Q: An aspartate sits beside a tryptophan in one loop of this site, on tRNA (guanine-N(7)-)-methyltransferase from Aeromonadales. What suits such a surface?

The target sequence is MTEVIKDSNENPEKNNQSEHHRIKSFVVRAGRMTEGQIRAIEELGPKYMVDVEDLKPLDLKAIFGREAPLVVEIGFGMGVSFVQMAKDAPECNFLGIEVHPPGVGSALKLIEENQLTNVKVIKFDAFEVLSKCLAPESVEVLQIFFPDPWPKKRHIKRRLINDDFVKLVKPLFKHGGQFRMATDWENYAEQMLDVMTRAEGFSNTSPDGTYIPRPDWRPLTKFELRGQRLGHGVWDLVFKRD

The starting 72-residue minibinder is MSEEEEKEKRKEKFELLYEKYQTKRYLRAVERAWKDADPDDLNDPDNPLPSKKYQRELEEALEDIIRRLKEL

In silico complex, binder last:
Amino acid sequence: MTEVIKDSNENPEKNNQSEHHRIKSFVVRAGRMTEGQIRAIEELGPKYMVDVEDLKPLDLKAIFGREAPLVVEIGFGMGVSFVQMAKDAPECNFLGIEVHPPGVGSALKLIEENQLTNVKVIKFDAFEVLSKCLAPESVEVLQIFFPDPWPKKRHIKRRLINDDFVKLVKPLFKHGGQFRMATDWENYAEQMLDVMTRAEGFSNTSPDGTYIPRPDWRPLTKFELRGQRLGHGVWDLVFKRD
Amino acid sequence: MSEEEEKEKRKEKFELLYEKYQTKRYLRAVERAWKDADPDDLNDPDNPLPSKKYQRELEEALEDIIRRLKEL
Repeated sequence: MTEVIKDSNENPEKNNQSEHHRIKSFVVRAGRMTEGQIRAIEELGPKYMVDVEDLKPLDLKAIFGREAPLVVEIGFGMGVSFVQMAKDAPECNFLGIEVHPPGVGSALKLIEENQLTNVKVIKFDAFEVLSKCLAPESVEVLQIFFPDPWPKKRHIKRRLINDDFVKLVKPLFKHGGQFRMATDWENYAEQMLDVMTRAEGFSNTSPDGTYIPRPDWRPLTKFELRGQRLGHGVWDLVFKRD
Repeated sequence: MSEEEEKEKRKEKFELLYEKYQTKRYLRAVERAWKDADPDDLNDPDNPLPSKKYQRELEEALEDIIRRLKEL
């Protein structure tokens, strides 16, 4: 495997001190792309990818060709569940943010295969997109499913969902909007619950103030099924922006 | 092969690629946790190290997924 943490060396502080003032929430690893994934980015990118290199606010109406409730997913991986959710909710616009090139390539193929018109993809750092490219009160749903768990105590700072992240995204939500999360790592689920319960301006949709059963709108993947058969738990959380 | 059979094969391939991606992510996280472990980590009830059994489960899952992808 090629070393991808060349975002880019083993110590971010030494490599890009002037450019990177925050701890990255996850480590990007370059996977080997298939020929089909490479071709998908080259051929389908102009149709479905949004360029954010200038880090300017996005014109969502121009990008999607309509105004509709915006669903943002961070870290959609290979896009299987992300694309299925978009197919199931044609009345919403779906914006996926993923840094993993094989994942972006796979998602593009799925979008094209299903001929979806309500999906766009950004291959860029999610923190930069959220902080610079989305307008206040523009997000109906933010989805983060199965983020990197960073199980070791000294790596918890790299977890995407923490107090600082919630402060960043809070103003992006429409009132009544939802922050949807899922994880199969128990102590990350506990962290998500703690962070969100303490977050001013969010209310838990769970009747008892904890987790919810897997909701109908989140597809059950074979990865999740394998974990269930091995006795591993999954925790879903949905909080509402007041 | 019919058009529907080809579509189902492509769907199965995408699902396997997703499983592969997720399994590798988790395996790397588990391996890193063990590589960086120190004596204090071994007995931390709040942040227990992932079990060696779980690591083996991920390794076996990855091997299975890779084999199934080759068969497509």

A: Every structure and binding outcome here is computed, not measured. The binder's first helix runs along the site, with its loops, second helix and third helix adding contacts. Each candidate is compared with the reference, the best design so far, and all mutations are in the binder.

Q: What does Lys24→Leu/Asp44→Gln do?

A: Lys24, in the first helix, has no steady target contact, and loop residue Asp44 grazes target Lys153. Predicted affinity is essentially unchanged. The pose shifts, with Gln44 against target Lys153 and Leu24 brushing target Phe26. The starting design remains the reference.

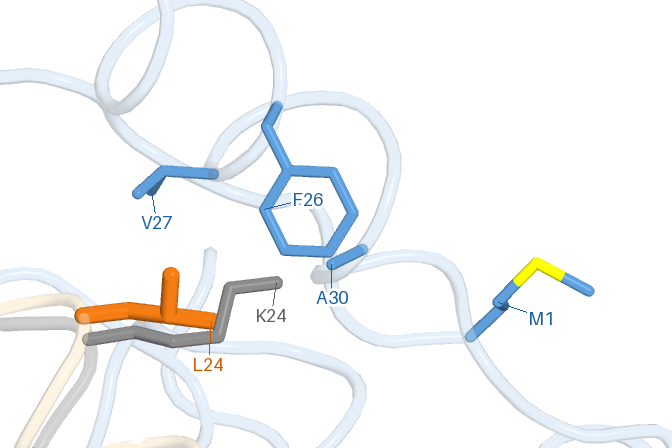
Lys24→Leu near target Phe26 and Val27, with the old side chain gray, the new one orange and target residues blue. The close-ups each come from a single predicted structure, whose polar contacts are dashed; some don't hold up in repeat predictions, and the text doesn't count them.

Q: And Glu19→Lys/Tyr21→Phe?

A: In the first helix, Glu19 lies against target Lys222 and Phe223 and forms a salt bridge with target Arg226. Tyr21 meets target Gly77, Met78 and His100. This candidate is predicted to bind far worse. No reliable pose emerges, but a lysine among positive target residues is plausibly repelled. The lost tyrosine hydroxyl may also matter.

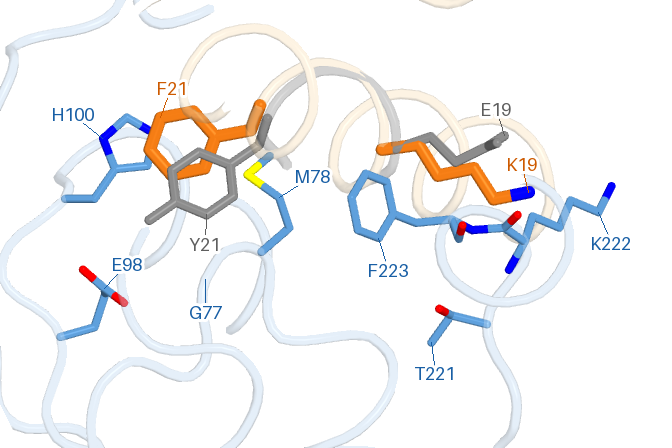
Glu19→Lys/Tyr21→Phe laid onto the reference pose, with target Met78, His100, Lys222 and Phe223.

Q: What about Glu15→Gln/Glu19→Gln?

A: These glutamates, a helical turn apart, pair with target Lys222 and Arg226 respectively. Predicted affinity falls sharply, and the binder's placement becomes uncertain. Glutamine keeps roughly the same shape, which suggests that negative charge matters at one or both positions.

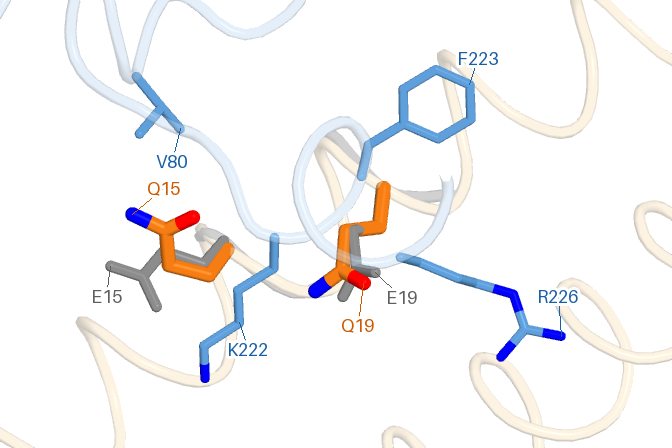
Glu15→Gln/Glu19→Gln with target Lys222, Phe223 and Arg226.

Q: How does Tyr26→His/Glu57→Arg fare?

A: Tyr26, in the first helix, hydrogen-bonds to target Asp184, the loop aspartate, and touches target Phe223. Glu57, in the third, rests on target Leu230 and hydrogen-bonds to target His232. The pair underperforms badly in silico, with no dependable pose. Histidine may be too short to reach the aspartate, and arginine may suit the other spot poorly.

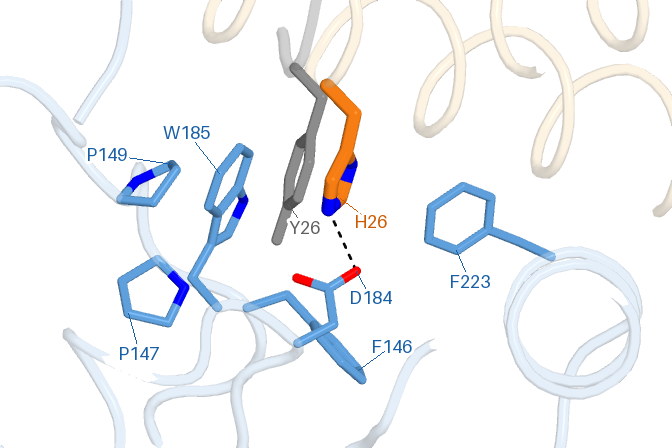
Tyr26→His with target Asp184, Trp185 and Phe223.

Q: And Glu57→Phe alone?

A: This replaces the same partner of target Leu230 and His232, and is expected to reduce affinity. The new contacts are uncertain, but phenylalanine cannot make the hydrogen bond, so a polar group probably counts for more here than hydrophobic bulk.

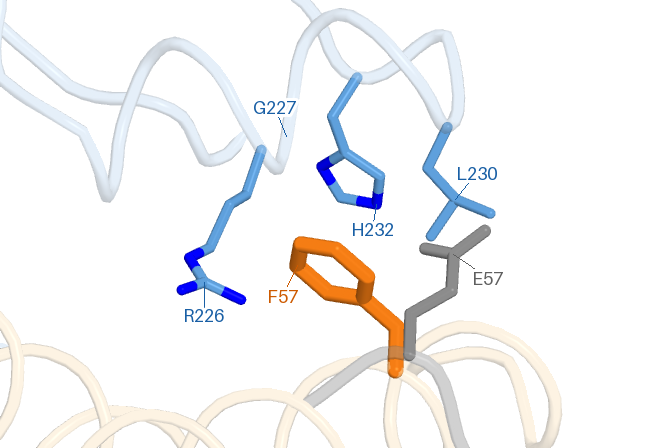
Glu57→Phe with target Arg226, Leu230 and His232.

Q: What happens with Ala61→Glu?

A: Ala61, in the third helix, sits against target Arg226. The mutation is predicted to destabilize the complex, and no trustworthy pose shows why. One possibility is that another acid fits poorly between the binder's own Glu57 and Asp64.

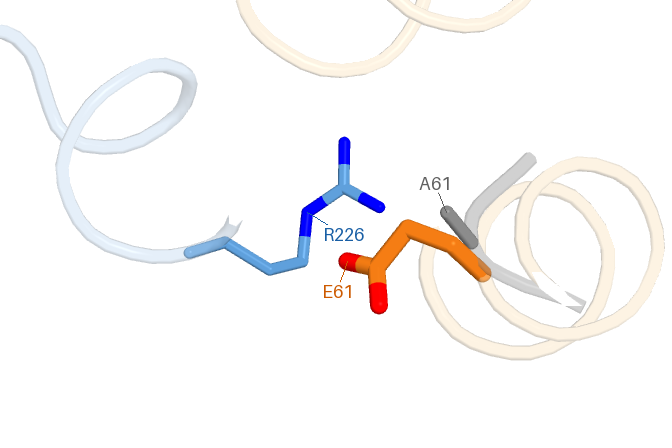
Ala61→Glu beside target Arg226.

Q: What about Pro50→Glu/Tyr54→Leu?

A: Loop residue Pro50 and third-helix Tyr54 both touch target Trp185. The proline also meets target Pro151, and the tyrosine target His232. Predicted affinity drops steeply, leaving no well-defined pose. The two rings probably cover the tryptophan better than their replacements, though their separate shares are unknown.

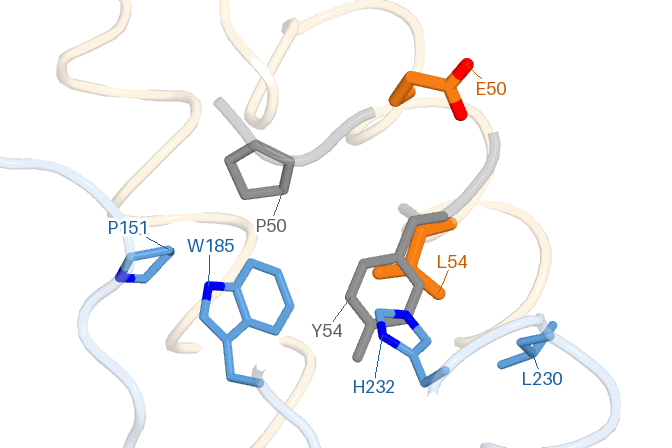
Pro50→Glu/Tyr54→Leu with target Pro151, Trp185 and His232.

Q: And Glu19→Phe/Asp36→Gln?

A: Glu19 pairs with target Arg226, while loop residue Asp36 hydrogen-bonds to target His155 and, through its backbone, to target Lys152. The candidate is predicted to bind worse and cannot be placed with confidence. Removing acids from two positive patches is a likely cause.

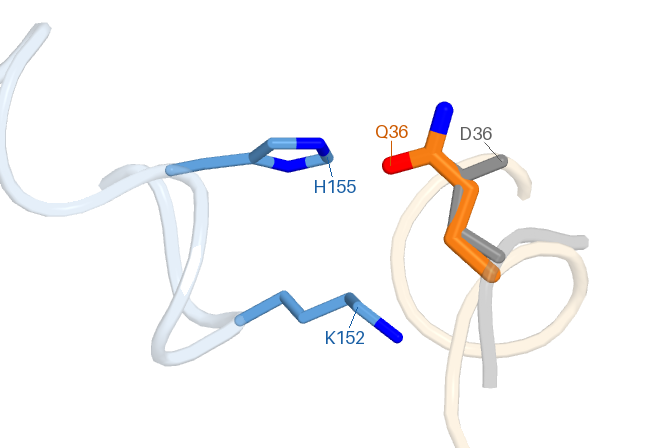
Asp36→Gln laid onto the reference pose, with target Lys152 and His155.

Q: How does Gln22→Asn/Ala61→Gln compare?

A: Gln22, in the first helix, touches target Phe223, and Ala61 touches target Arg226. The candidate performs about like the reference in silico and is not carried forward. Both new residues keep those partners. Position 61 apparently has room for a longer side chain, so glutamate's problem there is more likely charge than size.

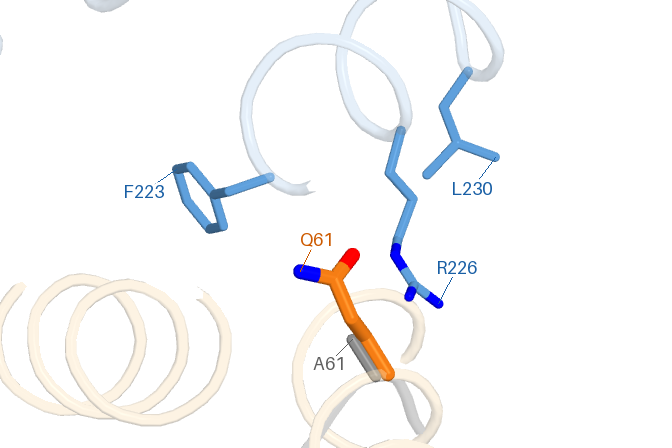
Ala61→Gln with target Phe223, Arg226 and Leu230.

Q: What does Arg32→Asp/Asp41→Gln do?

A: Arg32, late in the first helix, touches target Trp150 and His155 but lies near the like charges of target Arg29 and Arg158. Asp41, in the second helix, forms a salt bridge with target Lys152. This candidate is predicted to bind far better and becomes the reference.

In a shifted pose, Asp32 takes over that salt bridge and hydrogen-bonds to target His155. Gln41 hydrogen-bonds to the backbone of target Pro151 and Lys153. Relief of repulsion and a closer hold on the loop could both contribute.

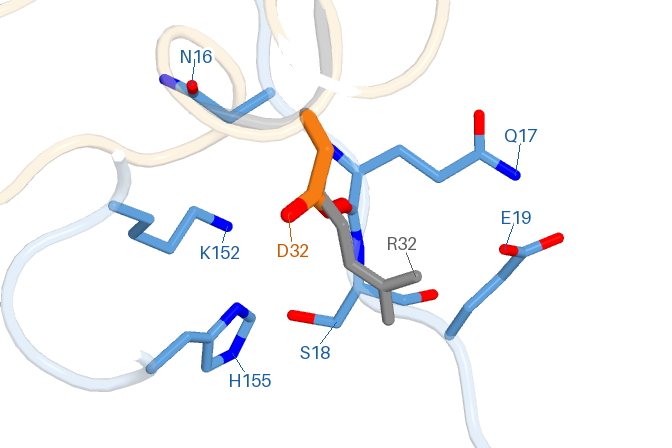
Arg32→Asp, with the old binder laid onto the new pose near target Lys152 and His155.

Q: From there, what about Asp32→Glu/Lys35→Glu?

A: Asp32 and loop residue Lys35 both hydrogen-bond through their backbones to target Lys152. Predicted affinity holds about level, so the reference stays. The pose shifts and both backbone bonds persist, but Glu32 lacks the salt bridge and the bond to target His155. Those particular side-chain contacts may therefore be dispensable.

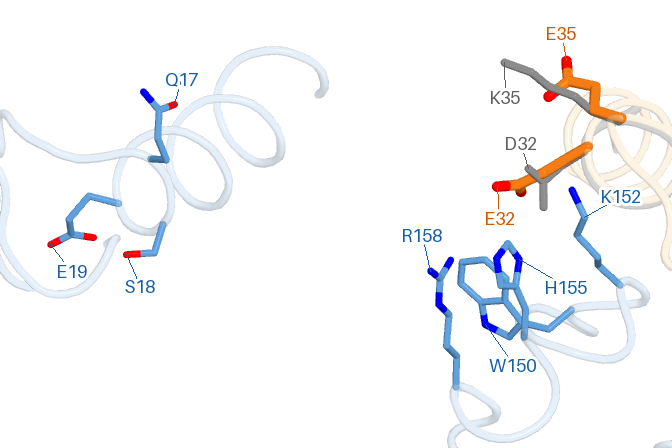
Asp32→Glu/Lys35→Glu with target Lys152, His155 and Arg158.

Q: And Tyr26→Arg/Arg68→Gln?

A: In the reference, Tyr26 hydrogen-bonds to target Asp184 and touches target Trp185 and Phe223. Arg68, in the third helix, sits close to the positive target Arg226. The pair is expected to enhance affinity, and both mutations carry forward.

Arg26 forms a salt bridge with the aspartate while keeping both aromatic neighbours, and Gln68 only skims target Arg226. The gain may come from the new charge pair, reduced repulsion, or both.

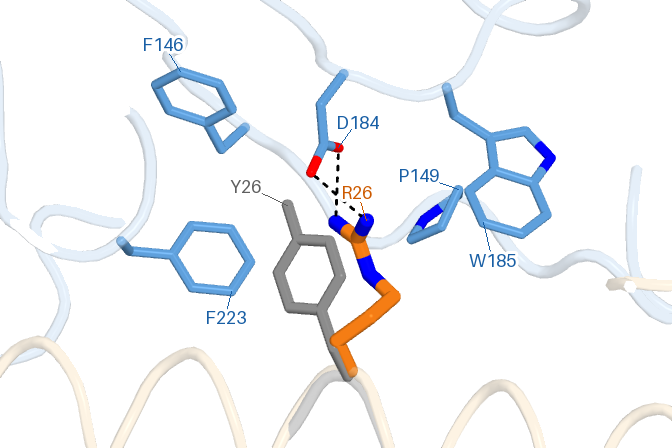
Tyr26→Arg with target Asp184, Trp185 and Phe223.

Q: How does Arg10→Leu/Gln41→Asp fare?

A: Arg10, early in the first helix, pairs with target Glu113, and Gln41 holds the backbone of target Pro151 and Lys153. The candidate underperforms in silico. Leu10 hardly reaches the glutamate, Asp41 trades the backbone bonds for a salt bridge with target Arg154, and binder Asp32 loses its bridge to target Lys152. Either mutation could be responsible.

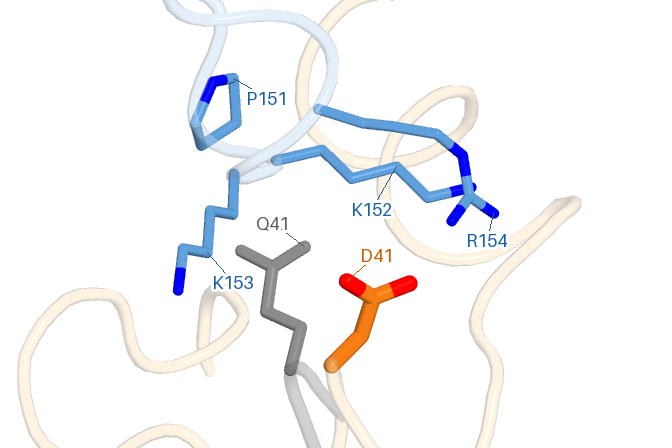
Gln41→Asp with target Pro151, Lys152, Lys153 and Arg154.

Q: What happens with Gln41→Glu/Ala61→Glu?

A: Gln41 has those same backbone bonds, and Ala61 rests against target Arg226. The pair is predicted to destabilize the complex greatly. Yet Glu41 forms salt bridges with target Lys152 and Arg154, and Glu61 with target Arg226.

The backbone bonds are gone, however, and binder Arg25 switches from target Asp148 to Asp184. The added salt bridges apparently do not compensate. Since Ala61→Glu is unfavorable alone, position 41 cannot be given all the blame.

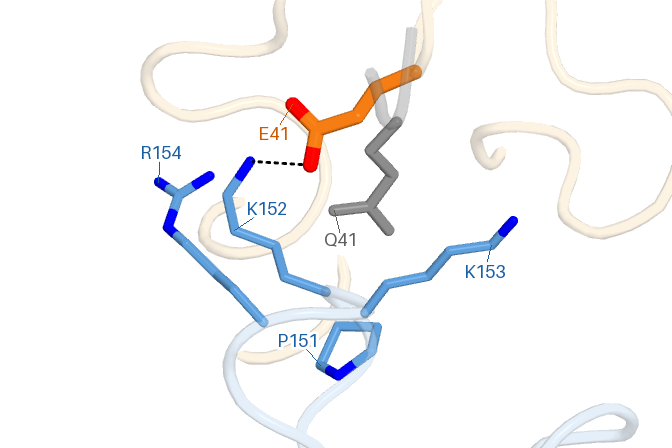
Gln41→Glu with target Pro151, Lys152, Lys153 and Arg154.

Q: And Tyr18→Glu?

A: Tyr18, in the first helix, lies against target Met78, Val80 and Thr221. Predicted affinity rises, making this the reference. Glu18 still touches the methionine and valine. Elsewhere, binder Asp36 gains a backbone hydrogen bond to target Arg154, and binder Arg26 loses contact with target Trp185. These contacts do not clearly explain the gain.

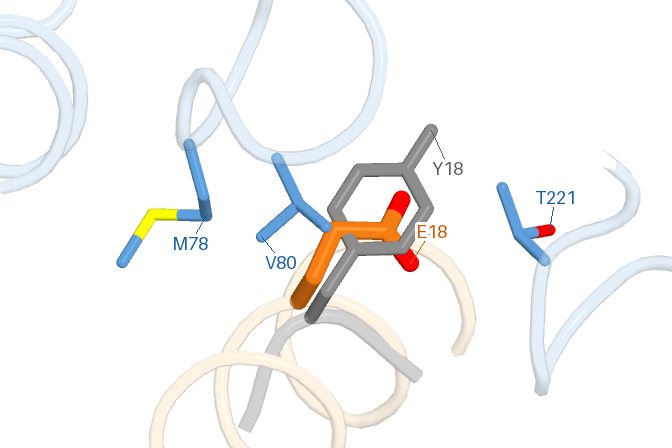
Tyr18→Glu with target Met78, Val80 and Thr221.

Q: Which design ranks highest overall?

A: The one carrying Tyr18→Glu/Tyr26→Arg/Arg32→Asp/Asp41→Gln/Arg68→Gln. It is predicted to bind far better than the start, with a confidently modelled interface.

Its sequence is MSEEEEKEKRKEKFELLEEKYQTKRRLRAVEDAWKDADPDQLNDPDNPLPSKKYQRELEEALEDIIRQLKEL

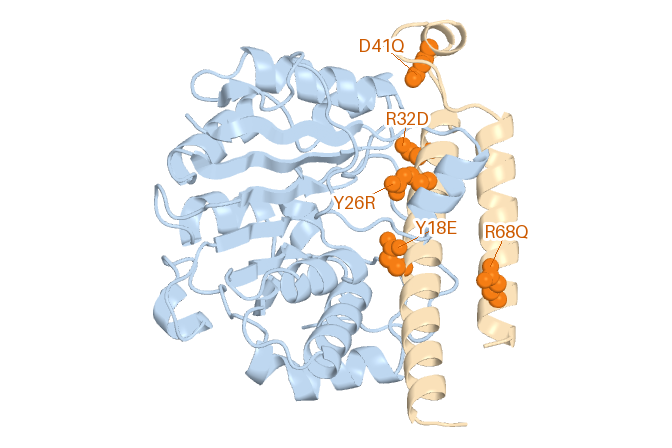
The final complex, with the target pale blue, the binder pale orange and side chains that differ from the start as orange spheres.

Q: What does this target want from a binder?

A: The predictions favor acids at binder positions 15 and 19, facing target Lys222 and Arg226, and arginine at 26, facing target Asp184. Along the loop around target Lys152, they favor an acid at 32 and a neutral glutamine at 41 that bonds to the backbone. They also favor keeping binder Pro50 and Tyr54 against target Trp185, and binder Arg10 beside target Glu113. These preferences come from paired mutations, whereas single mutations support glutamate at 18 and 57.

The predictions argue against glutamate at 61, where alanine or glutamine fits, and against arginines near the target's own, as at 32 and 68. They also disfavor trading the backbone hydrogen bonds at 41 for salt bridges, even on so positive a surface.